Interviewer: How does the starting design sit on its target, the cAMP regulatory protein from Enterobacteriaceae?
The target is MKNESRPGDWLSVIERVTGDPALYELLKYCPLDILRSWQLKHYPRGSLIFRQGEICDEFHLIVKGEIDVFTTADDGRKYSQARYKKGDMLGELEIFERRQYICSVETVSDAALLVLTREEFIRWLGLDNYFNQKILQAVSDQYYQLSKKAGEDILYSLHQRICLVLWQKYQQIQGNIPLNKQQFK
The starting design, a 68-residue minibinder, is MSEEEEDELFRELERRYGLLFWIAPRMDPDDLEELERALDRRLPETPSSVRRRFIRRVRAVAEEARRR

The predicted pose of the binder on its target:
């Protein structure tokens, strides 16, 4: 599938959101002018959506498929950081100050994403207090997980860190603790 | 087309586009006209009677909200 969607095809966005309770809960207070601005983009499996180091000018919301989030070392080695799926956001940390993307992302299945420019995203935050609180919660949770990881790295040996990461991954599989997207590898 | 068939097609539109009823209180008359054009473009195979009925329902929700 070519990565194209026409601007202003907001009825397709409405239809997709209507059919998905998780997306509905996130977007139900989105202003009509912002809903008209969403671009629905389709990516075949194996597509690179953006690259580490590029300036963040867009907000992405995954509405179908799975995406691998990774960094690449100077020598070309890839380090997978997380697997994202429907309901996950991309660019929510980098977009406020136009920072460079921390990670690269590529699809591991056929995927569909809703995309806004930075200006549209900022305008949405100003108009939709419900979504503003959702973003605050998401960023706060990421910071909390990062703070816990930093404390663990200070207090634990390498072997203890490996065991703790494996235990946390086991808990995530059981649904108790989500993997921290920024956890030290 | 029977009345039962039109009712089923109408319920299908409700299932596909129900978010519009949530949005409707924030739509002005120009927004409602654009919605009608957009549905006509997107759903040319849907009978016009069914599309008009759906638009009237959205418009009714919008108008009720303005009275409040």
């Amino acid at each position: 599938m070519k990565n194209e969607s026409r601007p202003g095809d907001w009825l397709s966005v409405i239809e997709r959101v209507t059919g998905d309770p998780a997306l509905y809960e996130l977007l139900k207070y989105c202003p009509l002018d912002i809903l008209r601005s969403w671009q629905l983009k389709h990516y075949p499996r194996g597509s690179l959506i953006f690259r580490q180091g590029e300036i963040c000018d867009e907000f992405h919301l995954i509405v179908k498929g799975e995406i691998d989030v990774f960094t690449t070392a100077d020598d070309g080695r890839k380090y997978s950081q997380a697997r994202y799926k429907k309901g996950d956001m991309l660019g929510e940390l980098e977009i406020f100050e136009r920072r460079q993307y921390i990670c690269s992302v590529e699809t591991v299945s056929d995927a569909a994403l809703l995309v806004l420019t930075r200006e549209e995203f900022i305008r949405w935050l100003g108009l939709d207090n419900y979504f503003n609180q959702k973003i605050l919660q998401a960023v706060s949770d990421q910071y909390y997980q990062l703070s816990k990881k930093a404390g663990e790295d200070i207090l634990y040996s390498l072997h203890q860190r490996i065991c703790l990461v494996l235990w946390q991954k086991y808990q995530q599989i059981q649904g108790n603790i989500p993997l921290n997207k920024q956890q030290f590898k | 087309m029977s009345e039962e068939e039109e009712d089923e097609l109408f319920r299908e539109l409700e299932r596909r586009y129900g978010l519009l009823f949530w949005i409707a209180p924030r739509m002005d008359p120009d927004d409602l006209e654009e919605l009608e054009r957009a549905l006509d473009r997107r759903l040319p195979e849907t009978p016009s009677s069914v599309r008009r009925r759906f638009i009237r329902r959205v418009r009714a929700v919008a108008e009720e909200a303005r009275r409040r």

Designer: It presents two helices. The first lays Tyr17, Leu19, Leu20, Trp22 and Ile23 across the target's surface from Leu11 to Leu35. The second covers the target's Trp10 and Leu11. Binder Arg16 and Arg42 both form salt bridges to target Glu15. All structures and outcomes here are model predictions, and experiments might disagree.

Interviewer: How does E34Q+R42H change binding?

Designer: It sharply erodes predicted binding, and no reliable pose emerges. Binder Glu34 only grazes target Arg36, whereas Arg42 touches target Leu11 and Ser12 besides pairing with Glu15. A shorter, mostly neutral histidine may not replace that, but the two changes aren't separated.

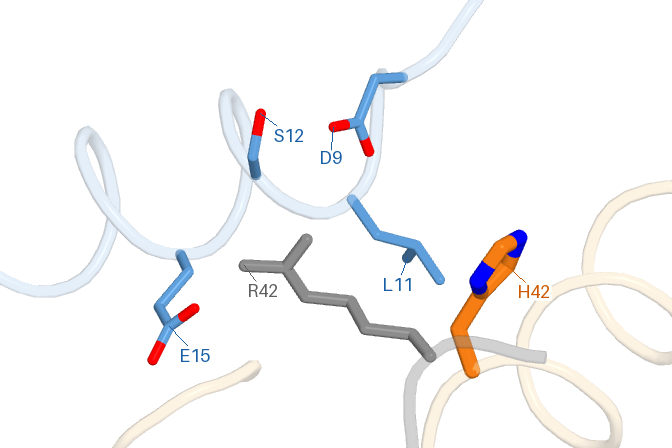
R42H, overlaid on the earlier pose near target Leu11, Ser12 and Glu15, with the old side chain gray, the new one orange and target residues blue. Each close-up shows one of several predicted models, with close polar atoms joined by dashes; a bond that most other predictions lack is treated as absent in the text.

Interviewer: Does Y17F+R42Y outperform the reference, our best design so far?

Designer: It does in the predictions, and becomes the new reference. Phe17 keeps tyrosine's packing on target Leu11 and Glu15. Tyr42 still lies against Leu11 and Ser12, trading the Glu15 salt bridge for a hydrogen bond, and binder Ala38 gains contact with target Trp10. Both rings plausibly suit the greasy Leu11, though neither can take sole credit.

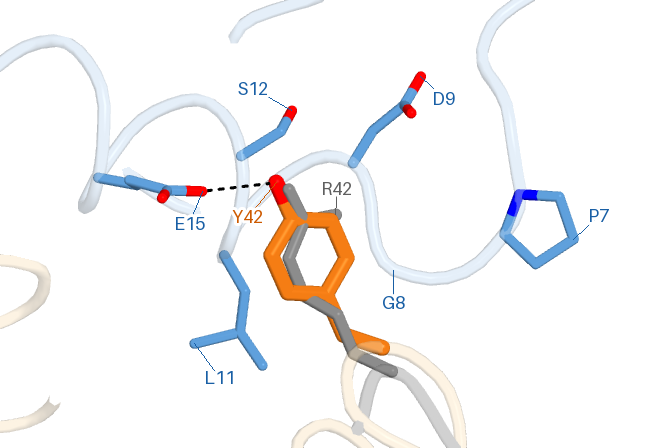
R42Y beside target Leu11, Ser12 and Glu15.

Interviewer: Does L35I cost us anything?

Designer: Yes, predicted binding drops. Isoleucine still meets target Trp10, but binder Met27 loses target Leu32. Branching closer to the backbone may disturb the local fit.

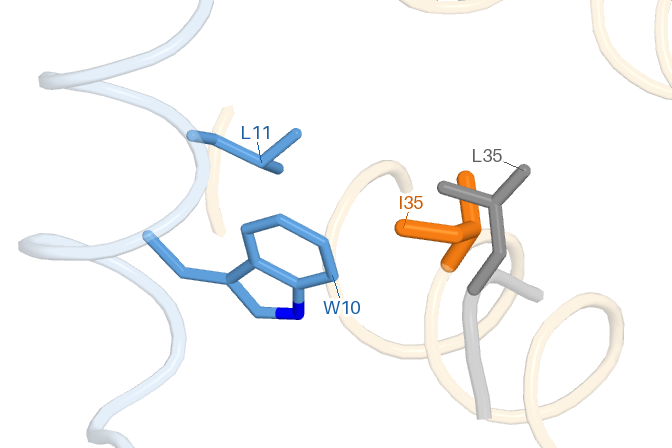
L35I beside target Trp10 and Leu11.

Interviewer: What does M27W do?

Designer: It weakens modelled binding. In the binder's loop, tryptophan keeps methionine's contact with target Leu32 and adds Trp10. Binder Ile23 gains target Lys28 but loses target Leu35, so the bulky ring may unsettle its neighbours.

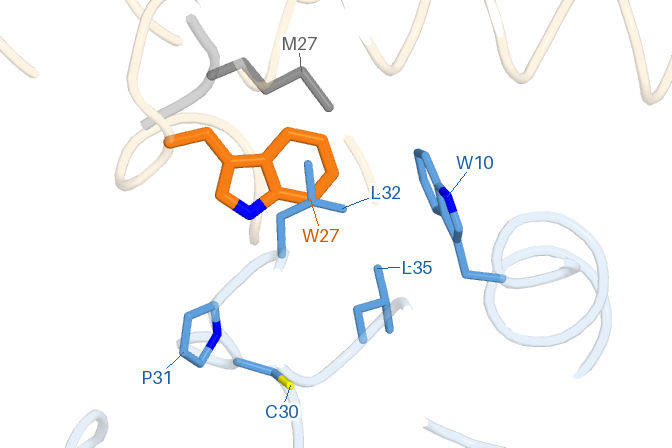
M27W among target Trp10, Pro31, Leu32 and Leu35.

Interviewer: Does F17N+L19F beat the reference?

Designer: No, it is predicted to fall far short, with no dependable pose. Asparagine removes the ring resting on target Leu11 and Glu15. Binder Leu19 nestles among target Ile14, Val17, Tyr24 and Lys28, where phenylalanine may be too large. Either could be responsible.

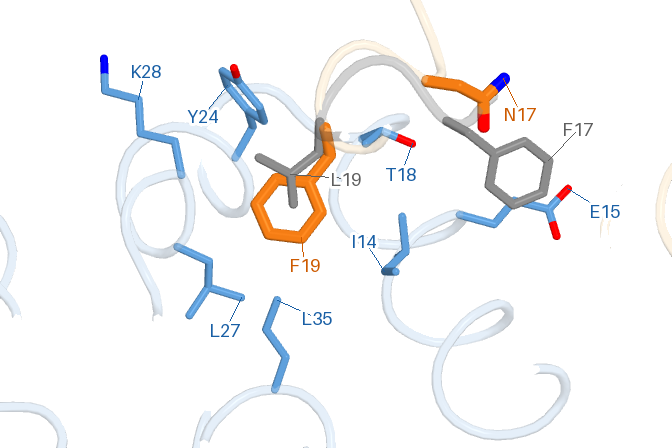
F17N+L19F near target Ile14, Glu15, Tyr24 and Lys28.

Interviewer: Is there a price for F17D+D31F?

Designer: A heavy one in the predictions, and the binder's placement becomes uncertain. Aspartate at 17 would put negative charge near target Glu15. Phenylalanine at 31 gives up a salt bridge to target Arg36, although Leu32 offers a nonpolar neighbour. The blame can't be divided.

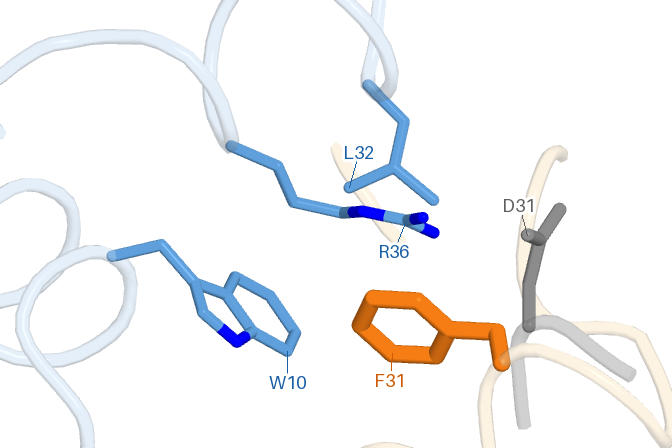
D31F, overlaid on the earlier pose near target Trp10, Leu32 and Arg36.

Interviewer: How does R16Q affect binding?

Designer: Computed binding falls steeply. Binder Arg16 lies along target Glu15 and pairs with its charge, while neutral glutamine only brushes Ile14, Glu15 and Thr18. That suggests the salt bridge matters.

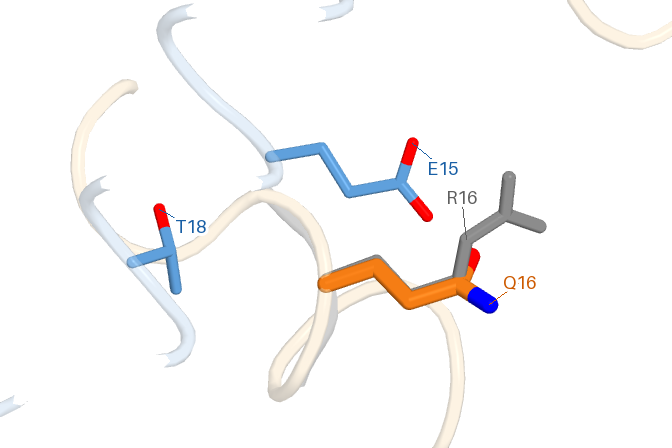
R16Q beside target Glu15 and Thr18.

Interviewer: Is F17A+L20F an improvement on the reference?

Designer: No, it is expected to bind far worse, and has no trustworthy pose. Alanine strips away most of the side chain covering target Leu11 and Glu15, while phenylalanine adds bulk where binder Leu20 meets target Ile14. A gap, crowding or both could explain it.

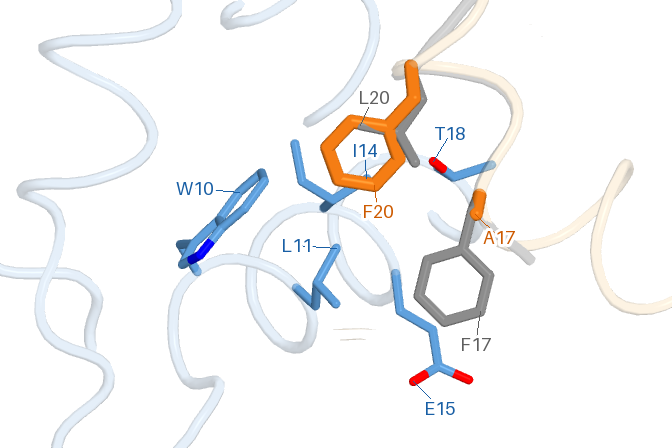
F17A+L20F, overlaid on the earlier pose near target Leu11, Ile14 and Glu15.

Interviewer: Do we lose anything with A38D?

Designer: No, predicted binding holds, and the reference stays. Alanine rests on target Trp10 and Leu11. Aspartate keeps Leu11, hydrogen-bonds to Trp10 and forms a salt bridge with target Arg36. But binder Asp31 loses its own bridge to Arg36, so this may be an even exchange.

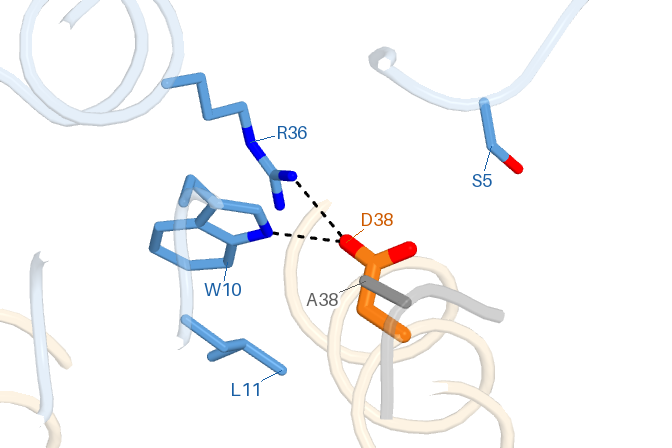
A38D among target Trp10, Leu11 and Arg36.

Interviewer: What is the effect of W22N?

Designer: It boosts predicted binding and is carried forward. In the outgoing reference, Trp22 simply leans on target Tyr29. Asparagine touches both Lys28 and Tyr29, and hydrogen-bonds to Tyr24 and the Lys28 backbone. Nearby contacts shift too: binder Leu19 picks up target Leu35 as Ile23 loses it, and Arg26 bonds to the Tyr29 backbone. A small amide seems to suit the polar groups at this helix-to-loop junction.

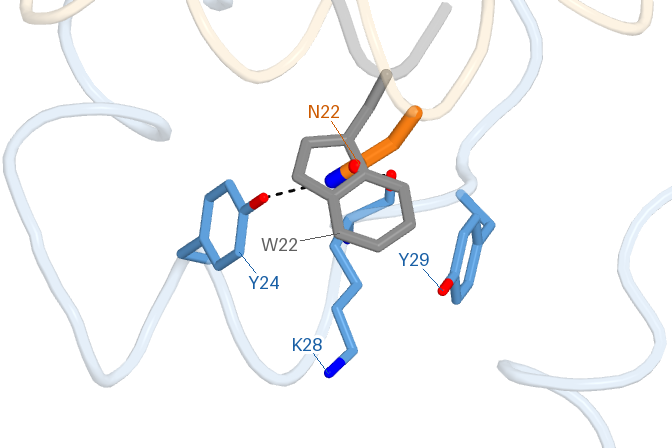
W22N beside target Tyr24, Lys28 and Tyr29.

Interviewer: Does R26Q outperform this new reference?

Designer: No, its modelled performance is on par, so it isn't kept. Arginine packs against target Tyr29 and hydrogen-bonds to the backbones of Tyr29 and Leu127. Glutamine rests on Pro31 instead, so those bonds appear dispensable.

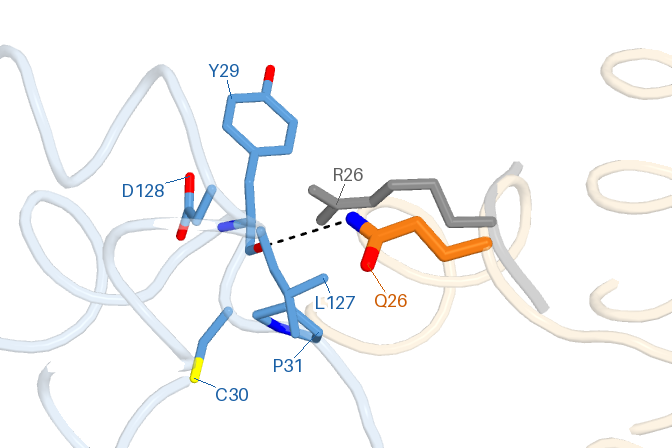
R26Q near target Tyr29, Pro31 and Leu127.

Interviewer: Does F17H+G18L cost binding?

Designer: Yes, the predicted loss is large, with no credible pose. Binder Phe17 now covers target Leu11, Ile14 and Glu15, and histidine is more polar. Gly18 just skims target Thr18, where leucine might not fit. Every round that removes Phe17 fares badly, but each includes another change.

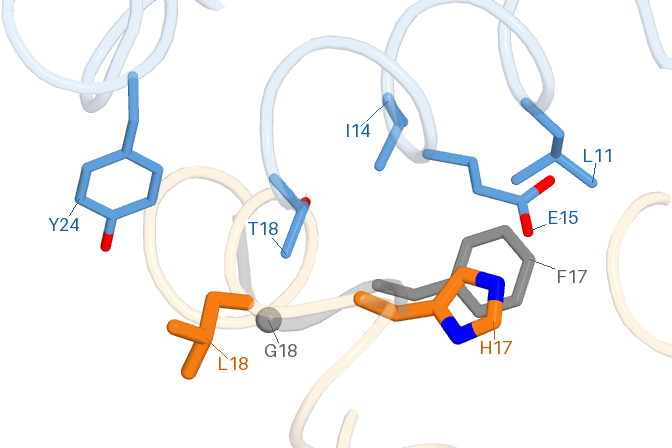
F17H+G18L, overlaid on the earlier pose near target Leu11, Ile14, Glu15 and Thr18.

Interviewer: What happens with R26Q+A38D?

Designer: Computed binding stays about the same, as it does for each separately. Gln26 replaces arginine's contacts with a hydrogen bond to the target's Leu32 backbone, and Asp38 again bonds to Trp10. Binder Ile23 shifts from target Tyr29 and Leu32 to Leu35. The rearrangement brings no clear gain, and isn't kept.

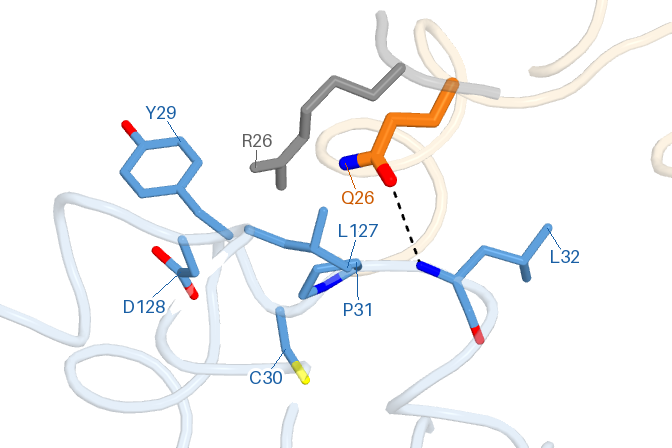
R26Q, from R26Q+A38D, near target Tyr29, Pro31 and Leu32.

Interviewer: Does L39V do better than the reference?

Designer: No, it is predicted to be level, and the reference stands. The shorter valine hardly reaches target Leu11, which leucine touches. Perhaps binder Phe17, Ala38 and Tyr42 cover it well enough.

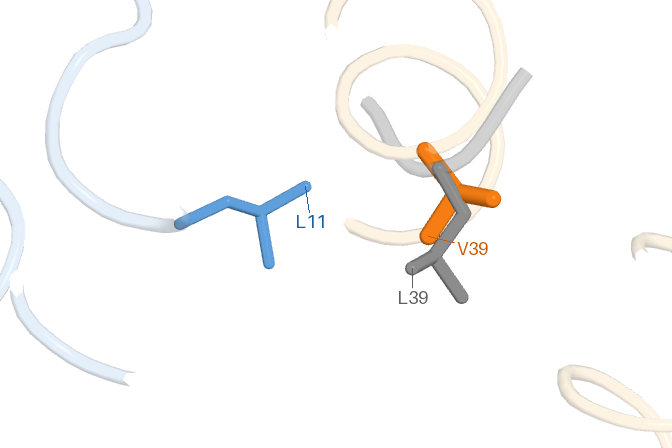
L39V beside target Leu11.

Interviewer: Does R26I carry a cost?

Designer: Yes, modelled binding declines. Isoleucine trades arginine's Tyr29 and Leu127 contacts for target Pro31, and binder Tyr42 loses target Gly8. Glutamine makes the same trade without penalty, so the missing hydrogen bonds alone can't explain this. A branched, nonpolar side chain may suit the spot less well.

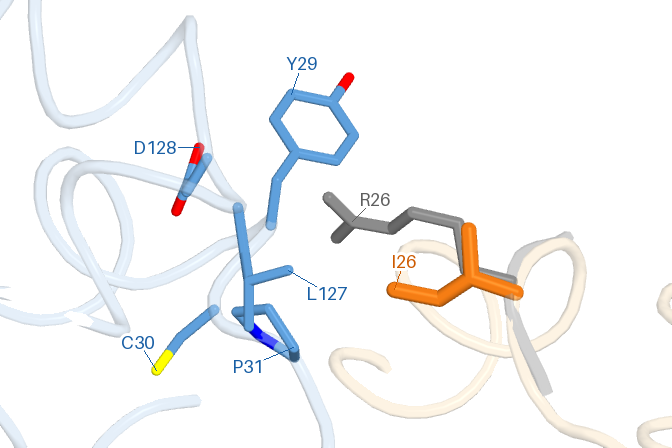
R26I near target Tyr29, Pro31 and Leu127.

Interviewer: How does R16Q change binding in the current reference?

Designer: It erodes predicted binding again, though less severely. The backbone hydrogen bond to target Thr18 survives, but the packing and salt bridge with Glu15 disappear, again pointing to the value of arginine here.

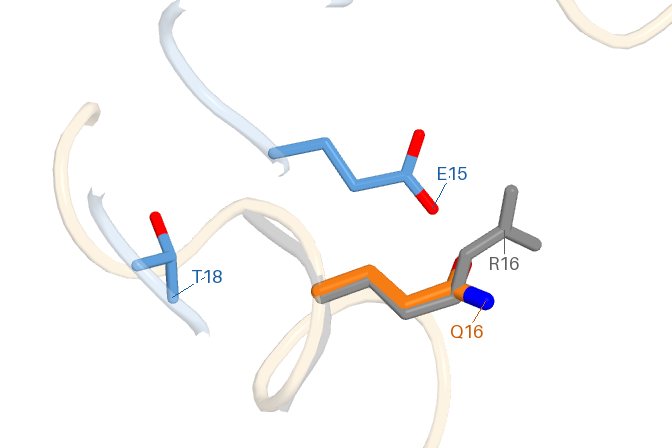
R16Q in the current reference, beside target Glu15 and Thr18.

Interviewer: Which design comes out best overall?

Designer: The one carrying Y17F+W22N+R42Y. It is predicted to bind far better than the start, with a confidently modelled interface.
Its sequence is MSEEEEDELFRELERRFGLLFNIAPRMDPDDLEELERALDRYLPETPSSVRRRFIRRVRAVAEEARRR

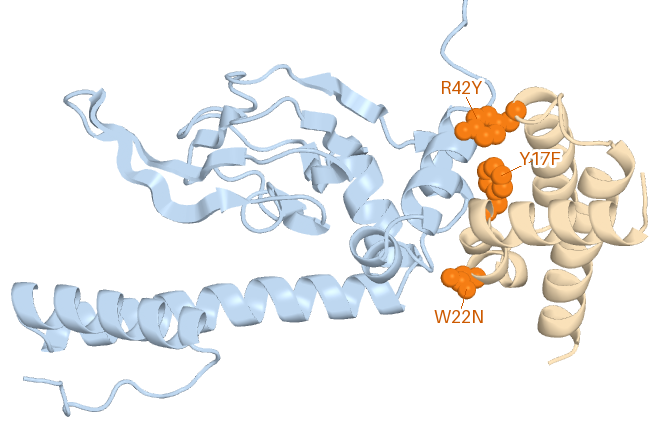
The final complex, with the target pale blue, the binder pale orange and side chains that differ from the start as orange spheres.

Interviewer: So what does this target want from a binder?

Designer: The predictions favor nonpolar cover for the target's Trp10, Leu11 and Ile14, bordered by well-matched polar groups. On the binder, that means arginine at 16 for target Glu15, asparagine at 22 for target Tyr24 and the Lys28 backbone, and leucine at 35 against target Trp10. Phe17 and Tyr42 are favored as a pair around target Leu11. Leu19 and Leu20 also carry the interface, though neither is changed alone.

There is latitude for glutamine at 26, aspartate at 38 and valine at 39. The predictions argue against glutamine at 16, isoleucine at 26 or 35 and tryptophan at 27, and, less certainly, against small or polar residues at 17.